A tryptophan sits on a strand in the middle of this binding site, with a pair of tyrosines to one side and a loop running into a helix to the other. The target is a surface-adhesin protein E-like domain-containing protein from the Chryseobacterium group.

Target sequence: MNKLLLASGLFIFSFSCAQDWKYIFENNTDTFYYKPNTENTAWIKVISSKTEYYPKTSTGLKIIDGYTLTLWKFDCENKKAGLLQRNVYSKEDNFLASLQQNKHVVEMAYAIPDTLGEGFFNVFCNNDYQ

Starting minibinder, 72 residues: ETALEEIKRRVEEAVDAIKKAGQPEAAARLRELSQKKIDIVENNGVDDEEENEIFFAILTLIEFFIYVYVKN

Predicted starting complex, target first:
Amino acid sequence: MNKLLLASGLFIFSFSCAQDWKYIFENNTDTFYYKPNTENTAWIKVISSKTEYYPKTSTGLKIIDGYTLTLWKFDCENKKAGLLQRNVYSKEDNFLASLQQNKHVVEMAYAIPDTLGEGFFNVFCNNDYQ
Amino acid sequence: ETALEEIKRRVEEAVDAIKKAGQPEAAARLRELSQKKIDIVENNGVDDEEENEIFFAILTLIEFFIYVYVKN
Repeated sequence: MNKLLLASGLFIFSFSCAQDWKYIFENNTDTFYYKPNTENTAWIKVISSKTEYYPKTSTGLKIIDGYTLTLWKFDCENKKAGLLQRNVYSKEDNFLASLQQNKHVVEMAYAIPDTLGEGFFNVFCNNDYQ
Repeated sequence: ETALEEIKRRVEEAVDAIKKAGQPEAAARLRELSQKKIDIVENNGVDDEEENEIFFAILTLIEFFIYVYVKN
């Protein structure tokens, strides 16, 4: 009886370690994670000690220790991506800011070689991590 | 400096860095996309909320075009 209870507790812990976010790369200040959304969109999470944003009620750039969630639309055929949404959070998970692009203002940009944009494109379109 | 002056400076700094990294096409595209958004702010008289959203969108474009020089 005691052995079954211990085993059940261990399984529960193991399941809680399964993550939706997939690490893709990092630099000195930023760590990048990926999560698919729809057939042509995905989230990029960037954890940074120097997370930058423009708050709606302020007249300037703010820099905080936190993270962003950015929703990108991908066009794999034409090697393009476009910004749909960006949310900013403190490291305590407090929501700080949002950027919403509606469909009529979304401009697609080419994923140019050796840029972060190519990195995001390759992860989504070419399964360069899956 | 104003937020508009700040975002213009950030764009030109990124453009110059991308050019120095040997990617003039990326630099030109970043400048083109950013200038379209700056023109909206300068010419259309947007409110403060829309202005800040446009600046945040430009900041996000800069991130997209950042040159990942030494990645192994």

Nothing here is measured in an experiment: structures and binding effects alike are computational predictions.

The tryptophan is target W72, and the binder lays its third helix across it. The first helix meets target Y54, the second reaches target E107 and I112, and the tail follows target D114 to L116. Each round makes one or more replacements in the parent, the best binder so far.

Round 1 tries I7->D/F64->Y. Binder I7 rests on target Y54, while F64 nestles among target W72, A81, A109, A111 and G117. The predicted effect is strongly negative, and the variant has no reliable placement on the target. Both replacements bring polar groups to nonpolar contacts, so either could be responsible.

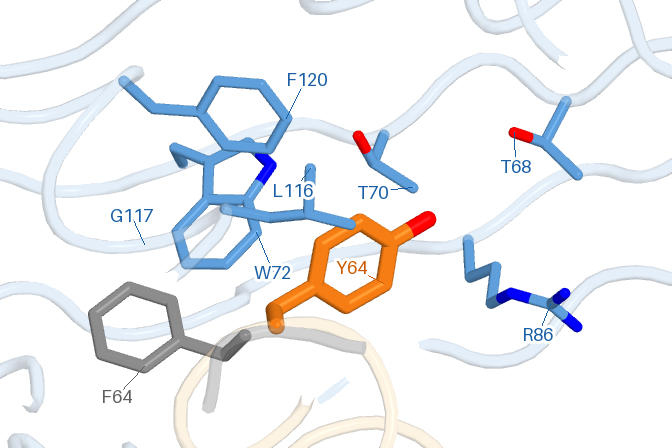
F64->Y near target W72, G117 and F120, with the old side chain gray, the new one orange and target residues blue. These views use one predicted model apiece and draw its polar contacts as dashes; the description keeps to bonds found in a majority of the models.

Round 2 makes Y69->P at a tail position with no lasting target contact. Here the predicted effect is positive, and the variant becomes the parent. Proline forms no steady contact either, though binder R29 now leans on target I112. Its ring may help by restricting the tail's backbone.

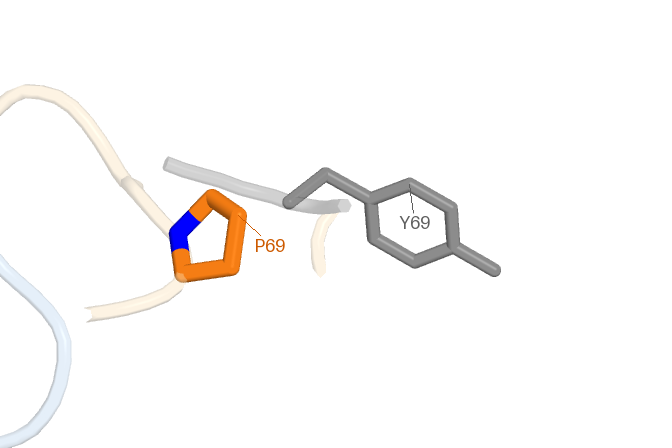
Y69->P, with the old binder laid onto the new pose and no target residue near enough to draw.

In round 3, R29->I/F65->M changes two binder residues that lie against target I112. The predicted effect is negative. M65 keeps that contact, but I29 does not. Isoleucine probably lacks arginine's reach, although losing the aromatic ring could also matter.

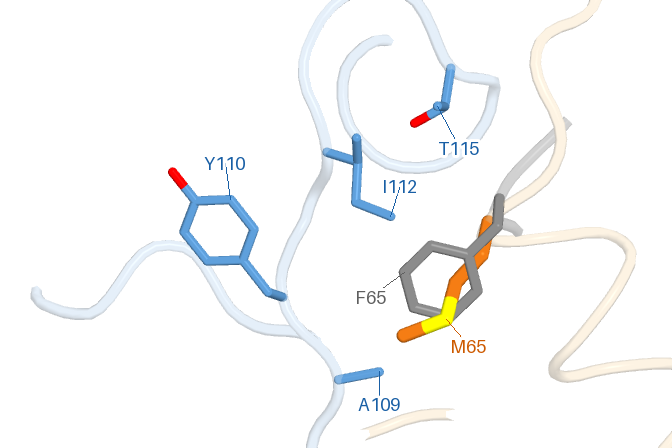
F65->M beside target A109, Y110, I112 and T115.

Round 4 tests L33->T/E63->G. Binder L33 touches target E107, and E63 forms a salt bridge with target R86 while resting on L116. The pair has a strongly negative predicted effect. T33 still meets E107, whereas G63 loses the bridge and only grazes L116. Glycine may also loosen the helix, but its share is not isolated.

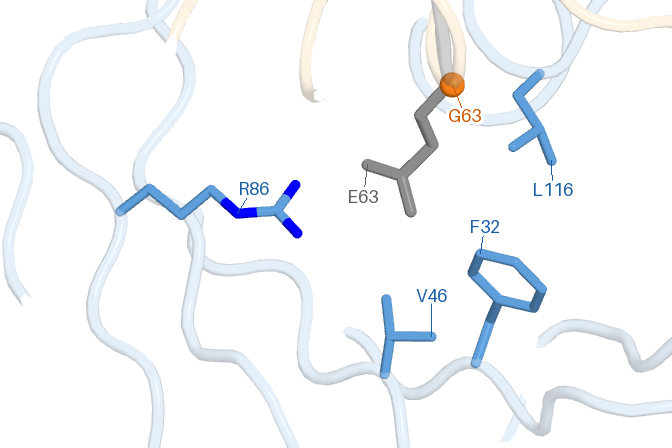
E63->G facing target F32, V46, R86 and L116.

Round 5, E6->G, removes a glutamate that hydrogen-bonds to target Y54 and the backbone of L61. The predicted effect is positive, so G6 is carried forward. Both bonds disappear, as does one from binder T60 to target R86, while binder N52 settles against target Y54. These contacts do not readily explain the gain.

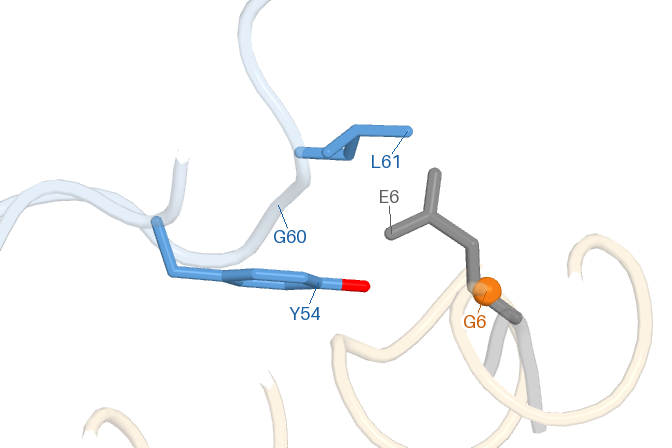
E6->G next to target Y54, G60 and L61.

Round 6 makes F56->K, replacing a ring that covers target Y53, R86, V88, S98 and L99. The predicted effect is large and negative. Lysine touches target Y54 and L99 and bonds to the S98 backbone, but binder E49 loses its salt bridge to target K56. A positive charge near target R86 is a plausible cause.

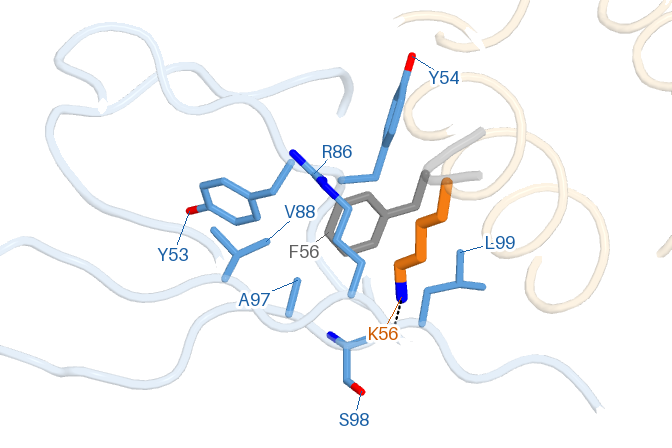
F56->K among target Y53, Y54, R86, S98 and L99.

Round 7 applies E63->H to the binder's salt-bridge partner for target R86. This single replacement has a strongly negative predicted effect. Histidine makes no bridge and scarcely reaches target L116, and the link from binder E49 to target K56 also goes. A flexible acidic side chain seems to suit this spot better than a mostly neutral ring.

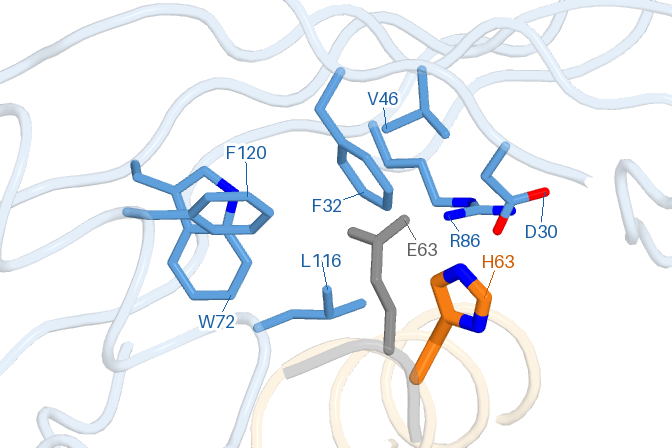
E63->H near target F32, W72, R86 and L116.

Round 8 combines A3->Q/E49->W. Binder A3 only brushes target Y54, T59 and G60, while E49 pairs with target K56. The predicted effect is sharply negative. Q3 now rests on target G60, and W49 lies against the lysine without balancing its charge. The lost salt bridge may be the cost, though the larger residue at position 3 could contribute.

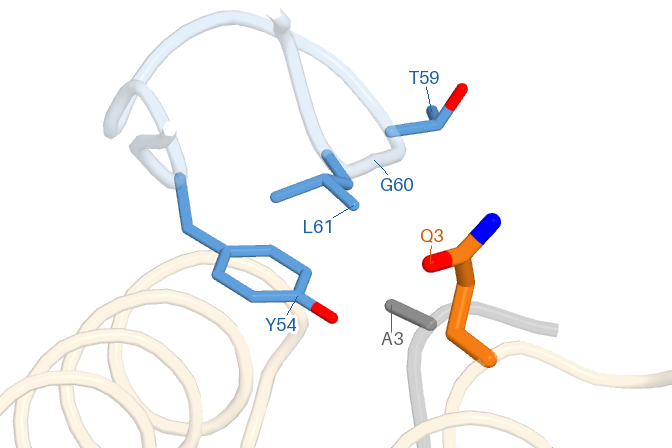
A3->Q beside target Y54, T59, G60 and L61.

Round 9 brings F55->E/E63->A/F64->E. In the parent, F55 lies on target Y54, E63 pairs with target R86, and F64 fills the hollow by target W72. Together they have a strongly negative predicted effect, and no dependable bound arrangement emerges. Burying carboxylates in place of rings is probably costly, but the three changes cannot be separated.

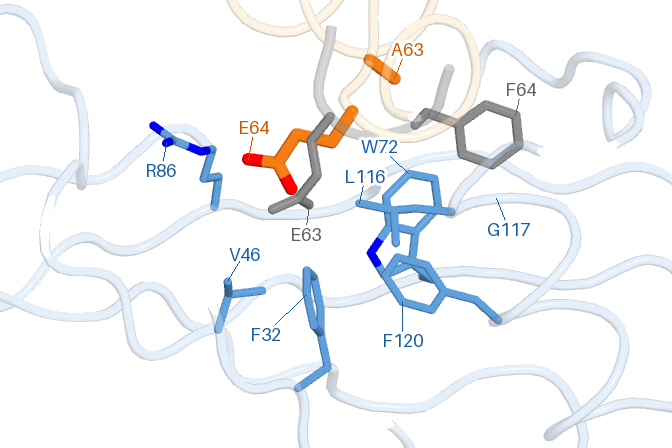
F64->E and E63->A near target W72, R86, L116 and G117.

In round 10, K71->I alters a tail residue with no stable hold on the target. The predicted effect is neutral, and the parent stays. Isoleucine finds no steady partner either, which likely explains the indifference.

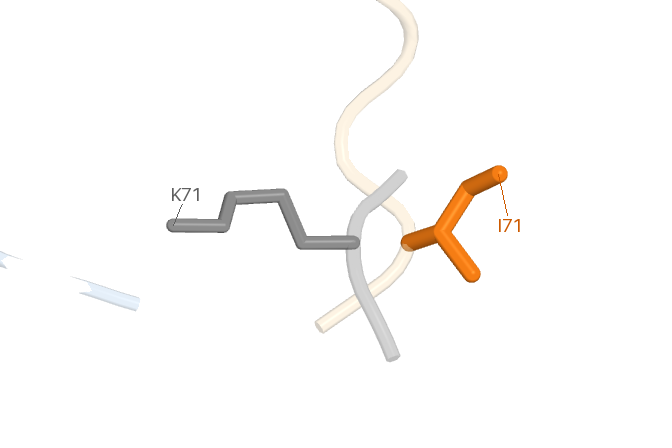
K71->I, with the old binder laid onto the new pose and no target residue within drawing range.

Round 11 tries V68->A/P69->F. Binder V68 touches target T115 and L116 and shares a backbone hydrogen bond with D114; binder P69 has no regular contact. The predicted effect is strongly negative, with a complex too uncertain for contacts to be read. Since proline improved on an aromatic residue in round 2, its removal is a reasonable suspect.

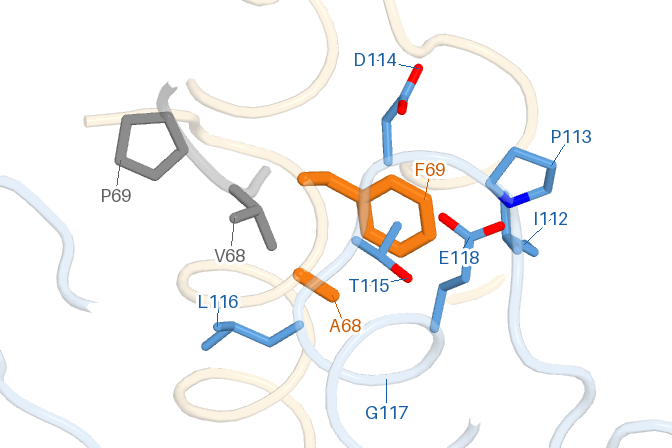
V68->A/P69->F, with the variant laid onto the earlier design's pose beside target D114, T115 and L116.

Round 12 tests F56->S/V68->A, shrinking both the binder ring that spans target Y53 to L99 and the valine on target T115 and L116. The predicted effect is positive, and both replacements enter the parent. S56 keeps only target L99, while A68 retains the backbone bond and lies against target D114 and T115. Binder Q23 gains a bond to the D114 backbone, and binder E63 loses its bridge to target R86.

Neither that bridge nor the ring at position 56 is therefore indispensable. The comparison points to lysine itself as the trouble in round 6, and to P69->F in round 11.

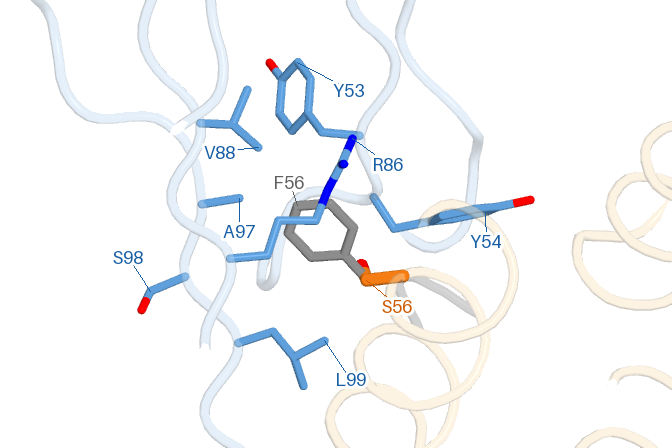
F56->S facing target Y53, R86, V88 and L99.

Round 13 makes Q23->L/A57->E/Y67->P. Binder Q23 touches and hydrogen-bonds to target D114, A57 skims target L83, L99 and Q101, and Y67 skims target D114 to L116. The trio has a positive predicted effect and is kept. L23 stays on D114 without the bond, P67 remains a light contact, and E57 both touches and hydrogen-bonds to Q101. The new polar contact or a stiffer tail could account for the gain.

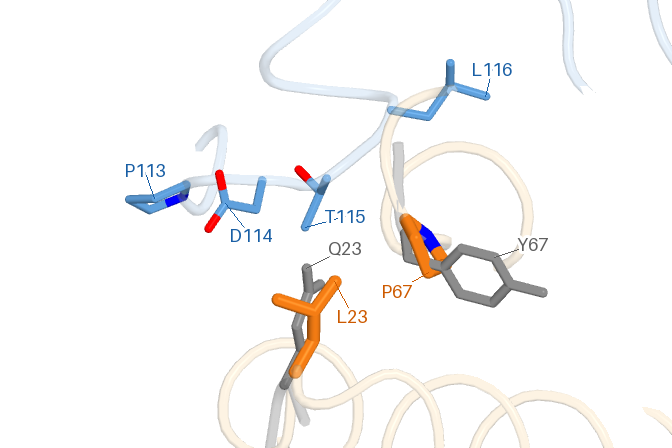
Q23->L and Y67->P along target P113, D114, T115 and L116.

Round 14 introduces A26->Y/P69->K/K71->H. Binder A26 sits on target I112, P69 by now rests on target F25, E26 and L116, and K71 just reaches target Q130. The predicted effect is heavily negative. The binder shifts, Y26 only grazes target Y110, and neither new tail residue holds a contact. Crowding at position 26 and loss of the proline are both plausible causes.

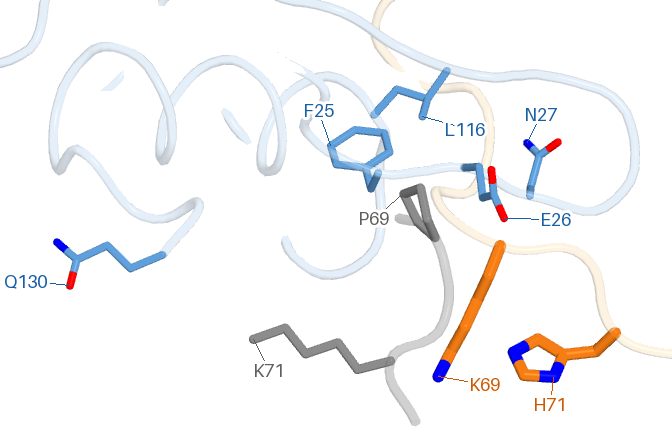
P69->K and K71->H near target F25, E26, L116 and Q130.

Round 15, I7->M, changes a branched side chain lying on target Y54. Its predicted effect is strongly negative. Methionine keeps Y54 and adds target T59 and G60, but the binder moves, losing the contact of L23 with target D114 and those of A26 and R29 with target I112. The longer chain appears to gain local contacts at the expense of distant ones.

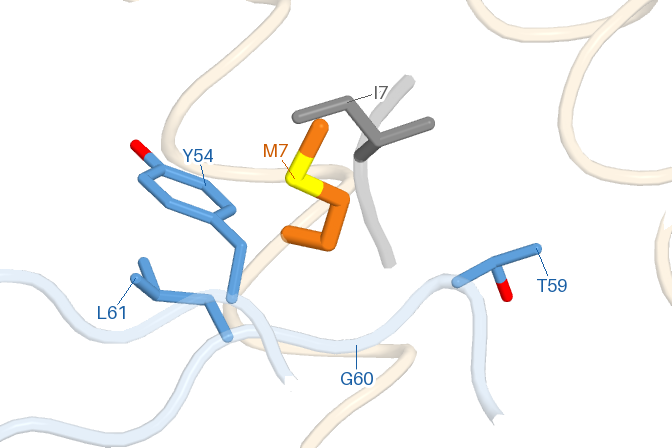
I7->M against target Y54, T59, G60 and L61.

Round 16 pairs I7->V/L33->V, where binder I7 meets target Y54 and L33 now only brushes target E107 and A109. The predicted effect is negligible, leaving the parent in place. V7 holds Y54, V33 has no steady contact, and the bridge from binder E63 to target R86 returns. A compact, branched residue seems sufficient at position 7.

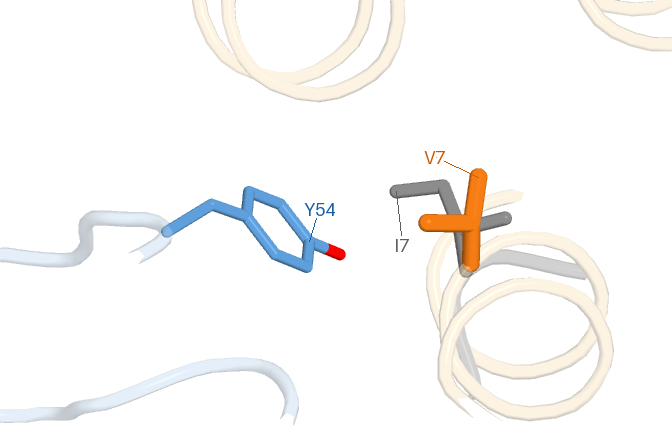
I7->V beside target Y54.

In round 17, F55->Y adds a hydroxyl to another binder residue on target Y54. The predicted effect is about neutral, so F55 stays. Tyrosine makes the same contact, suggesting that the ring does the work.

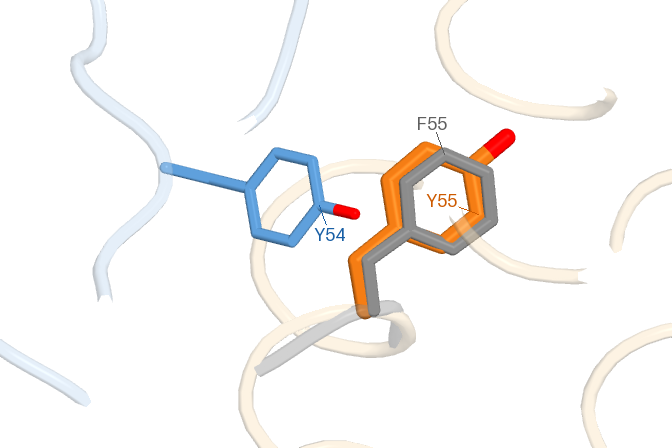
F55->Y next to target Y54.

The best design is the parent from round 13, which carries E6->G/Q23->L/F56->S/A57->E/Y67->P/V68->A/Y69->P. It is predicted to be far better than the start, with a confidently modelled interface.

Final sequence: ETALEGIKRRVEEAVDAIKKAGLPEAAARLRELSQKKIDIVENNGVDDEEENEIFSEILTLIEFFIPAPVKN

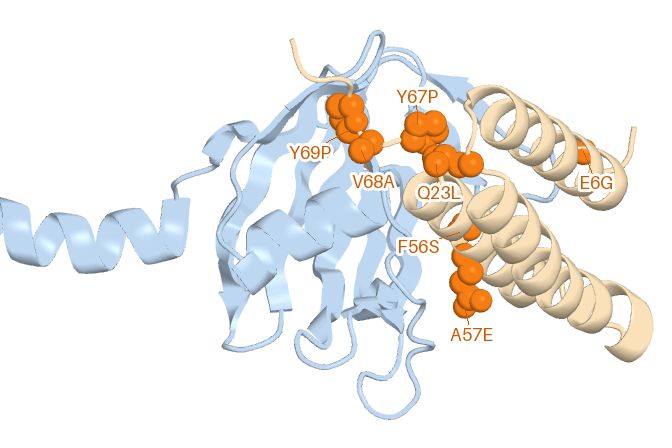
The whole final complex, with the target pale blue, the binder pale orange and side chains that differ from the start as orange spheres.

The predictions favor a binder with a nonpolar center: phenylalanine at 64 beside target W72, flanked by T60 and F65. Against target Y54, they favor isoleucine or valine at binder position 7 and an aromatic ring at 55. Glutamate suits binder positions 49, 57 and 63, near target K56, Q101 and R86 respectively, although only 63 is tested alone and the salt bridges come and go. The favored tail pairs its backbone at 66 and 68 with target L116 and D114 and has proline at 69, while small residues serve at binder positions 6, 26 and 56.

The predictions disfavor lysine at binder position 56, histidine at 63 and methionine at 7. With less certainty, because the replacements come in groups, they also argue against added polarity at 7 or 64, bulk at 26, very small residues at 63, and giving up the proline at 69.